Designing an antibody Fv against a putative pre-16S rRNA nuclease

The target is a putative pre-16S rRNA nuclease from Cyanophyceae. The site is a patch of helices together with neighbouring loops and strands.

Target sequence: MISALGLDLGHRRIGVAGCDRTGLIATGLTTIHRTTFVQDTAQLQHWVQERQVEILVAGLPYNMDGQVGKQARRTQKLARRFAAALQLPLEYMDERLTSYEAELMMQAEHISPSENKGMVDRKAAALILQQWLDQKRQQPPSHEKIAPEQASIGTLKAKEHGNGK

Starting Fv: VH: QVQLVQSGAEVKKPGSSVKVSCKASGGTFDDYNISWVRQAPGQGLEYLGYIFPLEGYSNYNEKFKGRVTITADKSTSTAYMELSSLRSEDTAVYYCARSEIDKYGSTIPMEVWGQGTMVTVSS VL: DVVMTQSPLSLPVTLGQPASISCRSSQSLLNVRGDNRLNWFQQRPGQSPRRLIYKASNRDSGVPDRFSGSGSGTDFTLKISRVEAEDVGVYYCMQNYRFPDTFGQGTKLEIK

Computed backbone of the complex, before any changes:
């Protein structure tokens, strides 16, 4: 069982998601309306303590060509600082489509994404975290579309990054 | 080559406060964790807490909740630890230590240590 | 808090002989990324602590190769292959897996 905190790191807001005690289902928890780094971190620390969080999972907004651009580098810098302050390990997930996917889910529920930006953020955080949880589940691939014999495959690629405190 | 230089020894009365400084020289300071650890005479090491000076975020061991405050001044590359309501049990050498933070935010703890500051609490 | 238990607490050793110090934690120190958040420090008489090993087995720069760390999860060992006079001091393990950081009681290594 893994307790993780999913983060959609924005300029003005941070979408926050957590997982249940089984580590299977990601759920949006809150949206932090950013003020100072210290105050933002204190709000994250509350959830870290409440859920005994073991790792941070931050979305990384790659350019559509898959390269680390200016926005992704800014996100990495901010995520690193939160991880250092909270003394938790950090991993990244590709978020190129998660904000778009969150907006589509809200529109299907007849909720305006532009008037509910906080909900977009925490839904995106939940999608980021869910993708990470799905990758960490070491399920044998039942669909062997890939020919590398006896090699394991992941359903989603997660880049391994730093360590815990 | 970074060095951590601490303020000098202090003799304090019970109920008072002490503030120990830790100045980094020969290197950068603010993009590291600065931890504080104490050692009572003839005893082991005890962790007090840390600060991340770049962002001013600090956290404290619950054992010292309400009595310890850790701060930093980036302009002077100096961290501070203040312990209030002193008791004889607080007599110890107080160390600061700098921890590296890798590019993923992981802490590699207490690579560099200060020389220690003896704080004696006596009535 | 994570409890760190060292053994032995006193370790008299003949010069040139090996020494081994055990450290046990009350919970696993192996994090989600596969790193053991266990560190070893040496404190020579009258000196500040000095880090020897981080992440259970990584020797710091400038630490002699006669020092090695091993173990995973809850059980860790520091070994000195051939004890030298300069190795006299107290050795501490420390976890940085779960706040607050905690130290073992210390192992006093002496030349007999």
């Amino acid at each position: 069982m893994i307790s993780a905190l999913g983060l959609d790191l924005g300029h003005r807001r941070i979408g926050v998601a957590g997982c249940d005690r089984t580590g299977l289902i990601a759920t949006g928890l809150t949206t932090i309306h950013r003020t100072t780094f210290v105050q933002d971190t204190a709000q994250l620390q509350h959830w870290v303590q409440e859920r005994q969080v073991e790792i941070l999972v931050a979305g990384l907004p790659y350019n559509m060509d898959g390269q680390v651009g200016k926005q992704a580098r800014r996100t990495q810098k901010l995520a690193r600082r939160f991880a250092a302050a909270l003394q938790l390990p950090l991993e990244y997930m590709d978020e190129r489509l998660t904000s778009y996917e969150a907006e589509l889910m809200m529109q299907a529920e007849h909720i305006s994404p532009s008037e509910n930006k906080g909900m977009v953020d925490r839904k995106a955080a939940a999608l980021i975290l869910q993708q990470w949880l799905d990758q960490k589940r070491q399920q044998p691939p039942s669909h062997e579309k890939i020919a590398p014999e006896q090699a394991s495959i992941g359903t989603l690629k997660a880049k391994e990054h730093g360590n815990g405190k | 080559q970074v060095q951590l230089v601490q303020s000098g020894a202090e003799v304090k009365k019970p109920g008072s406060s002490v503030k120990v400084s830790c100045k980094a020289s020969g290197g950068t300071f603010d993009d590291y964790n600065i931890s504080w650890v104490r050692q009572a005479p003839g005893q082991g090491l005890e962790y007090l807490g840390y600060i991340f000076p770049l962002e001013g975020y600090s956290n404290y061991n619950e054992k010292f909740k309400g009595r310890v405050t850790i701060t930093a001044d980036k302009s002077t590359s100096t961290a501070y630890m203040e312990l209030s309501s002193l008791r004889s049990e607080d007599t110890a050498v107080y160390y600061c230590a700098r921890s590296e933070i890798d590019k993923y935010g992981s802490t590699i703890p207490m690579e560099v240590w200060g020389q220690g500051t003896m704080v004696t609490v006596s009535s | 808090d994570v409890v760190m238990t060292q053994s032995p607490l006193s370790l008299p050793v003949t010069l040139g002989q090996p020494a081994s110090i055990s450290c046990r934690s009350s919970q696993s120190l192996l994090n989600v990324r596969g790193d053991n958040r266990l560190n070893w420090f040496q404190q020579r008489p009258g000196q500040s602590p000095r880090r020897l090993i981080y992440k259970a087995s990584n020797r710091d720069s400038g630490v002699p190769d006669r020092f090695s760390g091993s173990g995973s999860g809850t059980d860790f060992t520091l070994k000195i292959s051939r004890v030298e006079a300069e190795d006299v001091g107290v050795y501490y393990c420390m976890q940085n897996y779960r706040f607050p950081d905690t130290f073992g009681q210390g192992t006093k290594l002496e030349i007999k």

Binder residues are marked VH or VL and numbered sequentially along each chain; unmarked residues are the target's. Every structure and binding effect described here is predicted by computation, not measured.

At the start, CDR-H2 lies across helical residues F37, T41, R81, A84 and A85, while CDR-H1 and CDR-H3 reach R80. VL meets the hydrophobic I2, I55, P89 and W132 and the polar Q52, E54 and E91. Each mutant is made from, and compared with, the current lead, initially this Fv.

1. With VH L54F and VH Y57V, the Fv is predicted to bind much more weakly, so neither mutation is kept. In CDR-H2 of the lead, the leucine only grazes R81, while the tyrosine rests against T41 and A85. The mutant cannot be placed reliably on the target. Valine may be too short to span those residues, although the added bulk at VH 54 could also matter.

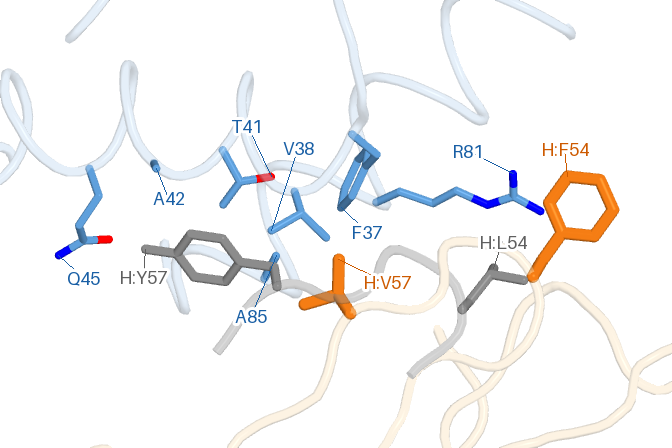
VH Y57V and VH L54F near T41, R81 and A85, with old side chains gray, new ones orange and target residues blue. The close-ups each come from a single predicted structure, whose polar contacts are dashed; the text goes by what most predictions agree on, which may be fewer bonds.

2. VH N59T with VH S106Y reduces predicted binding, and the lead stays. Threonine gives up a marginal contact with Q45, and neither side chain at VH 106 engages the target consistently. The Fv shifts: VL V32 gains contact with E54, but VH F52 leaves R81 and VH D102 loses its backbone hydrogen bond to R80. The cost may therefore be indirect.

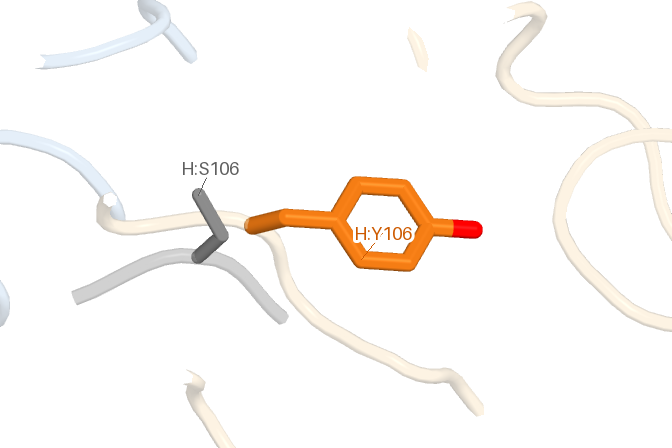
VH S106Y, with the old binder overlaid on the new pose and no target residue close enough to draw.

3. The pair VH Y57K and VH I101L is predicted to destabilize the complex greatly and is set aside. No dependable binding geometry emerges. Lysine puts a flexible, charged chain where a ring lay against T41 and A85, plausibly a poor match for those small, neutral residues. Leucine also reshapes a CDR-H3 residue that touches A84 and hydrogen-bonds to R80 through its backbone.

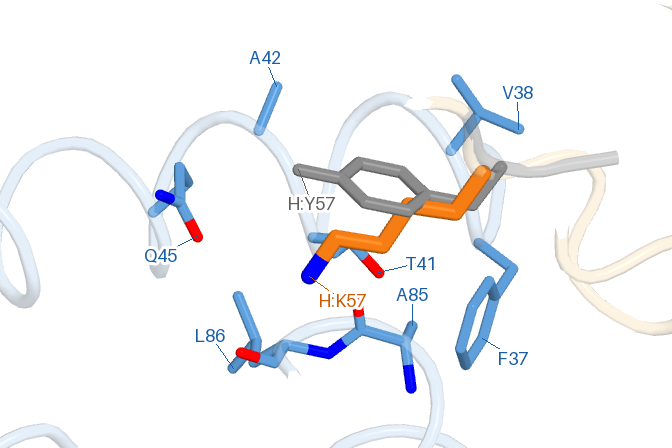
VH Y57K, overlaid on the earlier pose near T41, A85 and L86.

4. Combining VH Y57K with VL N96S gives a mutant predicted to bind far worse, leaving the lead unchanged. Again its placement is uncertain. VL N96 has no persistent target contact, so suspicion falls on the lysine shared with the previous mutant, though the asparagine might help shape CDR-L3.

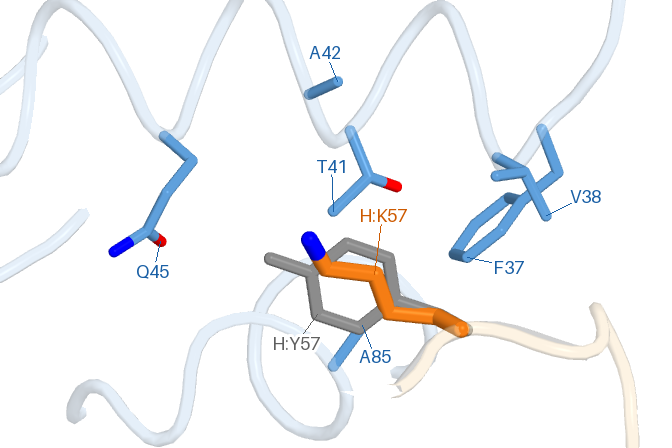
VH Y57K, overlaid on the earlier pose beside T41, Q45 and A85.

5. VH N33H and VH Y57F together improve predicted binding, and this mutant becomes the current lead. Where asparagine only brushed A84 and Q87, histidine hydrogen-bonds to the A84 backbone and to Q87, against which it also rests. Phenylalanine keeps T41 and A85 and adds Q45 and L86, perhaps because a ring without a hydroxyl settles more easily against these helices. The Fv shifts, gaining a bond between the backbones of VH Y104 and L90 and a contact between VL V32 and E54. It gives up the VH D31 salt bridge to R80 and some packing against R81. Credit belongs to the pair.

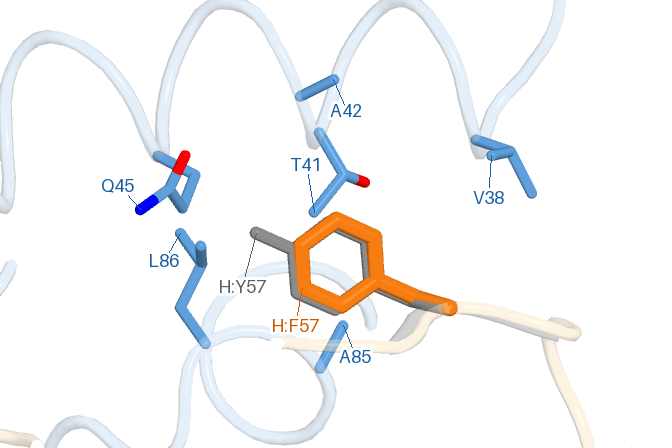
VH Y57F among T41, Q45, A85 and L86, with the old binder overlaid on the new pose.

6. After VH Y50V and VH I101N, predicted binding is greatly reduced, and both are discarded. In the lead, VH Y50 hydrogen-bonds to the A85 backbone and lies against Q87, while VH I101 covers A84. Valine has neither tyrosine's reach nor its hydroxyl, and asparagine offers a polar amide to an alanine methyl. Either could explain why the mutant finds no convincing fit.

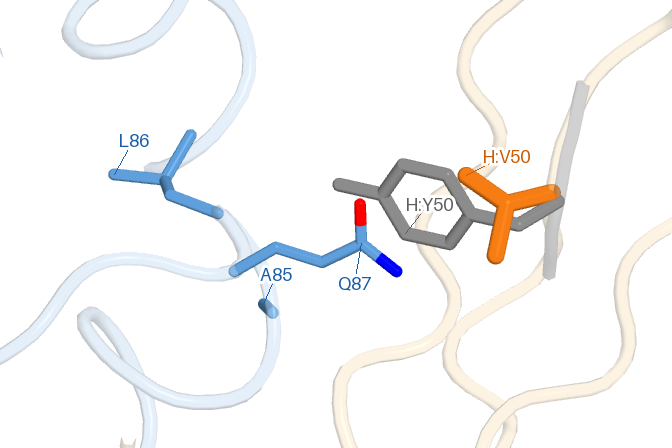
VH Y50V, overlaid on the earlier pose beside A85, L86 and Q87.

7. The mutant carrying VH F52W and VH E55Q is predicted to bind more weakly and is not adopted. Tryptophan keeps A84 and A85 and also reaches R81. Glutamine stays against F37 but turns the R81 salt bridge into a hydrogen bond. The shifted Fv gains polar links to R80 and E54, yet loses the VH Y104 bond to L90 and packing against L86 and E54. The new contacts apparently do not repay these losses.

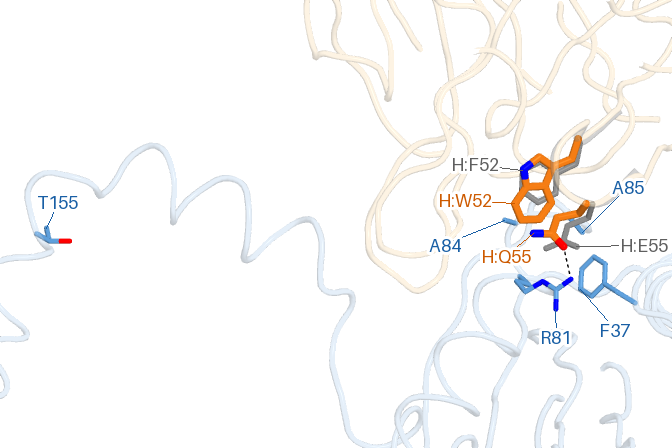
VH F52W and VH E55Q beside F37, R81, A84 and A85.

8. VH L54P with VL Y97F is predicted to stabilize the complex, and both pass into the current lead. Neither leucine nor proline at VH 54 holds a target contact. Phenylalanine at VL 97 still lies against E54 but cannot hydrogen-bond to it, and VH H33 loses its bond to Q87 as the Fv shifts. These contacts do not explain the gain; one possibility is that proline steadies CDR-H2.

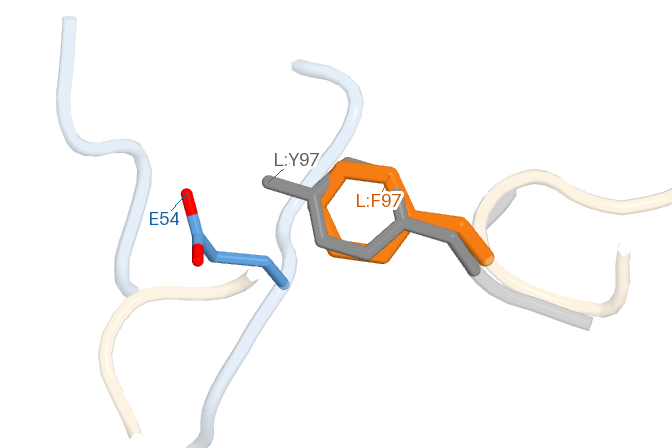
VL Y97F beside E54.

9. With VH Y50N and VL N31I, the Fv is predicted to bind far worse, so the lead stands. The mutant has no well-defined position on the target. VL N31 merely skirts E54, whereas VH Y50 engages both the A85 backbone and Q87. Asparagine can form hydrogen bonds, but is probably too short to replace this one.

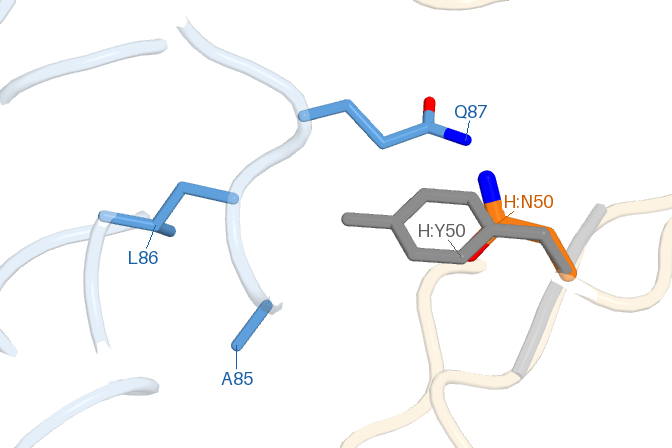
VH Y50N, overlaid on the earlier pose near A85, L86 and Q87.

10. The reversion VH H33N, paired with VL F99L, reduces predicted binding and is not kept. Asparagine preserves both the A84 backbone bond and the Q87 contact. Leucine lightly touches Q45, L86 and Q87, where phenylalanine grazed only Q87, and VH Y50 gains packing against A85. Nothing obvious is lost, so the contacts leave this result unexplained.

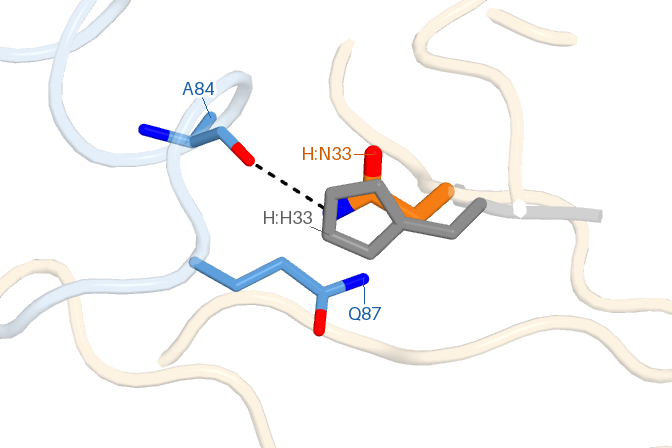
VH H33N beside A84 and Q87.

11. VH F57K and VL R98S are predicted to destabilize the complex severely, and both are dropped. In the lead, the phenylalanine fits among T41, A42, Q45, A85 and L86, while the arginine lies along Q52 and hydrogen-bonds to its backbone. No reliable arrangement is found for the mutant. This fits the idea that lysine suits VH 57 poorly, although serine's short reach may contribute.

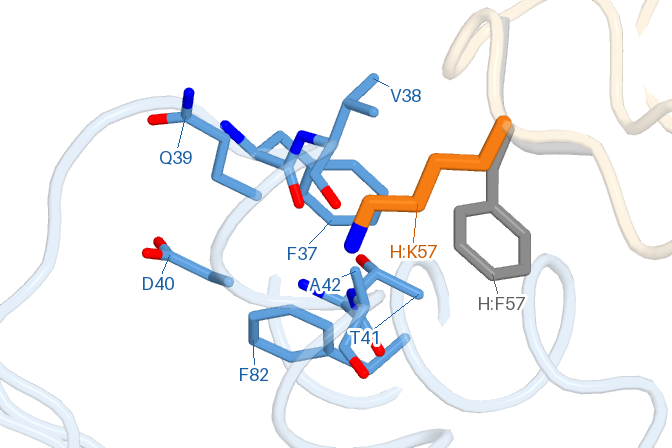
VH F57K, overlaid on the earlier pose near V38, T41 and A42.

12. Introducing VH H33G and VH Y50G greatly reduces predicted binding; the lead is retained. Both side chains that bond to the backbone at A84 and A85 and flank Q87 are gone. The Fv adopts a different pose, with the glycines only glancing off I153, suggesting that the two rings help locate it on the site.

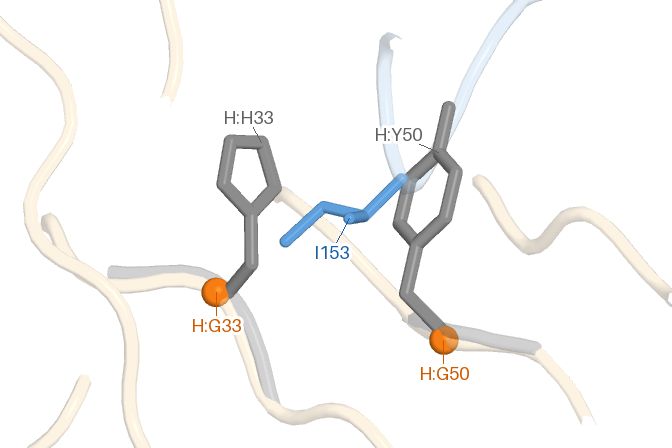
VH Y50G and VH H33G near I153, with the old binder overlaid on the new pose.

13. A mutant with VL N31Y and VL V32L is predicted to bind worse and is set aside. Tyrosine adds a bond to the E54 backbone and contacts with E54 and P89. Leucine keeps I2, I55 and W132, but loses valine's packing and backbone hydrogen bond with E54. As the Fv shifts, VL R33 leaves P89 and VL R98 gains a salt bridge to E54. The larger side chains may displace CDR-L1 from a better fit.

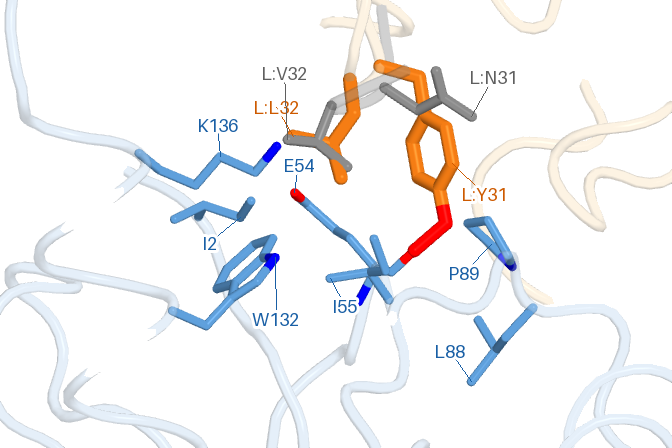
VL V32L and VL N31Y among I2, E54, I55, P89 and W132.

14. For VL V32N with the reversion VL F97Y, predicted binding is reduced, and neither is carried forward. Asparagine retains only I2, losing I55, W132 and E54. Tyrosine restores its hydrogen bond to E54 and VL R98 gains a salt bridge there, while VL R33 slips off P89. Extra polar bonds seem not to compensate for lost hydrophobic packing.

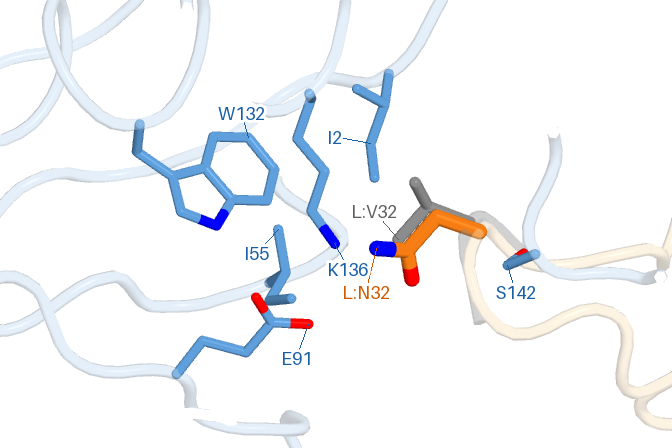
VL V32N near I2, I55 and W132, with the old binder overlaid on the new pose.

15. VH H33Y plus VH F57Y yields an Fv predicted to bind much more weakly, so the lead remains. VH Y33 keeps the A84 backbone bond and Q87 contact, but VH Y57 loses Q45 and L86. The shift also separates VH I101 from A84, VH Y104 from L90 and VL V32 from W132. Since the starting Fv accommodates VH Y57, the larger ring at VH 33 may share the blame.

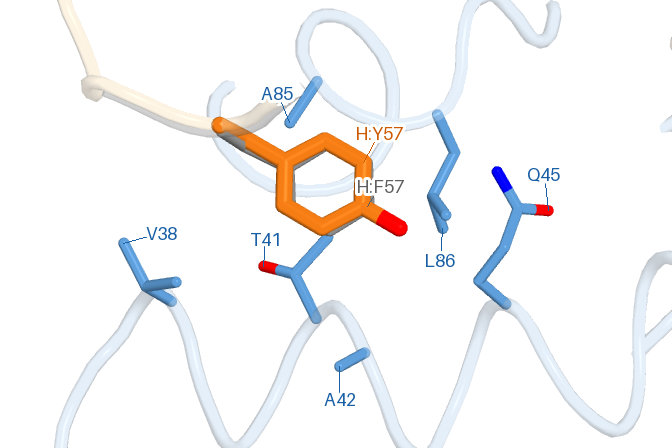
VH F57Y among T41, A42, Q45, A85 and L86.

16. Together, VH H33F and VH E55I are predicted to destabilize the complex greatly and are rejected. Phenylalanine touches A84 and Q87 but has no polar side-chain atom for the backbone bond. Isoleucine contacts F37, V38 and A85 at the price of the R81 salt bridge. The hydrogen bonds from VH Y104 to L90 and VL V32 to E54 also disappear. Added hydrophobic contact seems a poor exchange for these polar interactions.

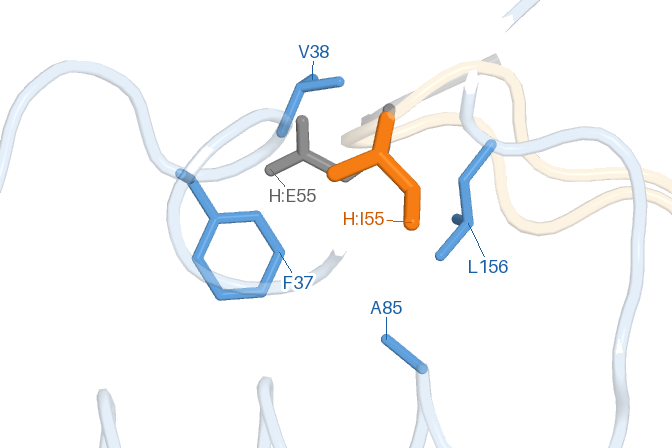
VH E55I near F37, V38 and A85, with the old binder overlaid on the new pose.

17. With VH Y50G and VL R98Q, predicted binding is sharply reduced, and the lead is unchanged. The mutant cannot be positioned with confidence. Glycine removes the side chain that engages A85 and Q87, and glutamine may not reproduce arginine's reach to the Q52 backbone. Every mutant lacking VH Y50 fares very poorly, which implicates that loss without isolating it.

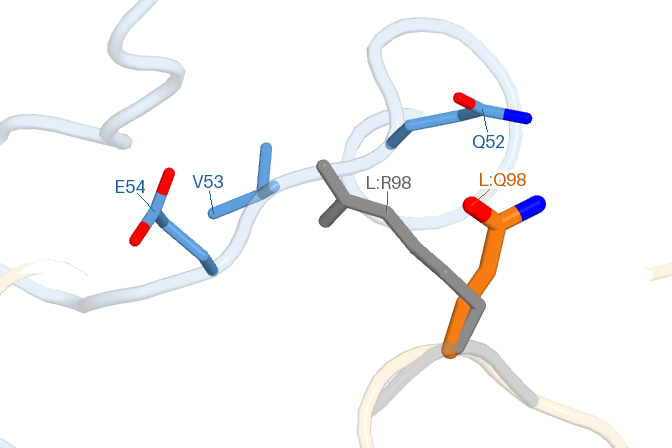
VL R98Q, overlaid on the earlier pose beside Q52, V53 and E54.

The best design overall is mutant 8, carrying VH N33H, VH L54P, VH Y57F and VL Y97F. It is predicted to bind much more tightly than the starting Fv, and its interface is modelled with confidence.

Final Fv: VH: QVQLVQSGAEVKKPGSSVKVSCKASGGTFDDYHISWVRQAPGQGLEYLGYIFPPEGFSNYNEKFKGRVTITADKSTSTAYMELSSLRSEDTAVYYCARSEIDKYGSTIPMEVWGQGTMVTVSS VL: DVVMTQSPLSLPVTLGQPASISCRSSQSLLNVRGDNRLNWFQQRPGQSPRRLIYKASNRDSGVPDRFSGSGSGTDFTLKISRVEAEDVGVYYCMQNFRFPDTFGQGTKLEIK

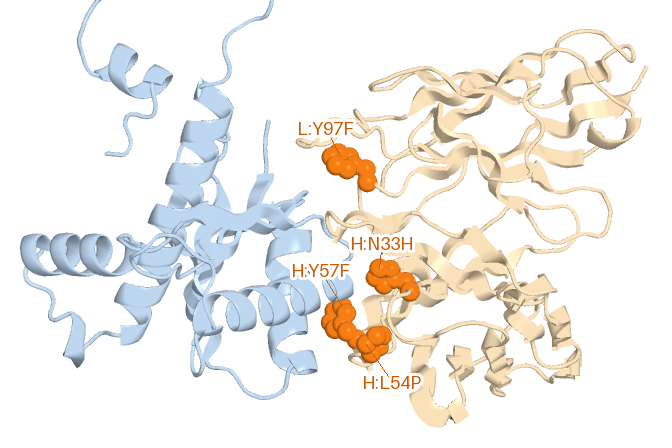
The whole final complex, with the target pale blue, the binder pale orange and side chains that differ from the start as orange spheres.

The predictions favor a binder that hydrogen-bonds to the backbone at A84 and A85 while resting against Q87, using histidine at VH 33 and tyrosine at VH 50. Around these they favor hydrophobic cover: phenylalanine at VH 57 for the patch between T41 and L86, with VH F52 and VH I101 over A84. Glutamate at VH 55 pairs with R81, and the VH Y104 backbone meets that of L90. In VL, the favored residues are a compact valine at 32 against I2, I55 and W132, and arginines at 33 and 98 for E91 and Q52. VH P54 and VL F97 are favored as a pair.

Because mutations always come in pairs here, preferences at single positions remain inferences. The predictions argue against shortening VH Y50, placing lysine or valine at VH 57, enlarging the ring at VH 33, neutralizing VH E55, or making VL 32 larger or polar. They also discourage gaining a local contact at the cost of shifting the Fv away from L90 or P89.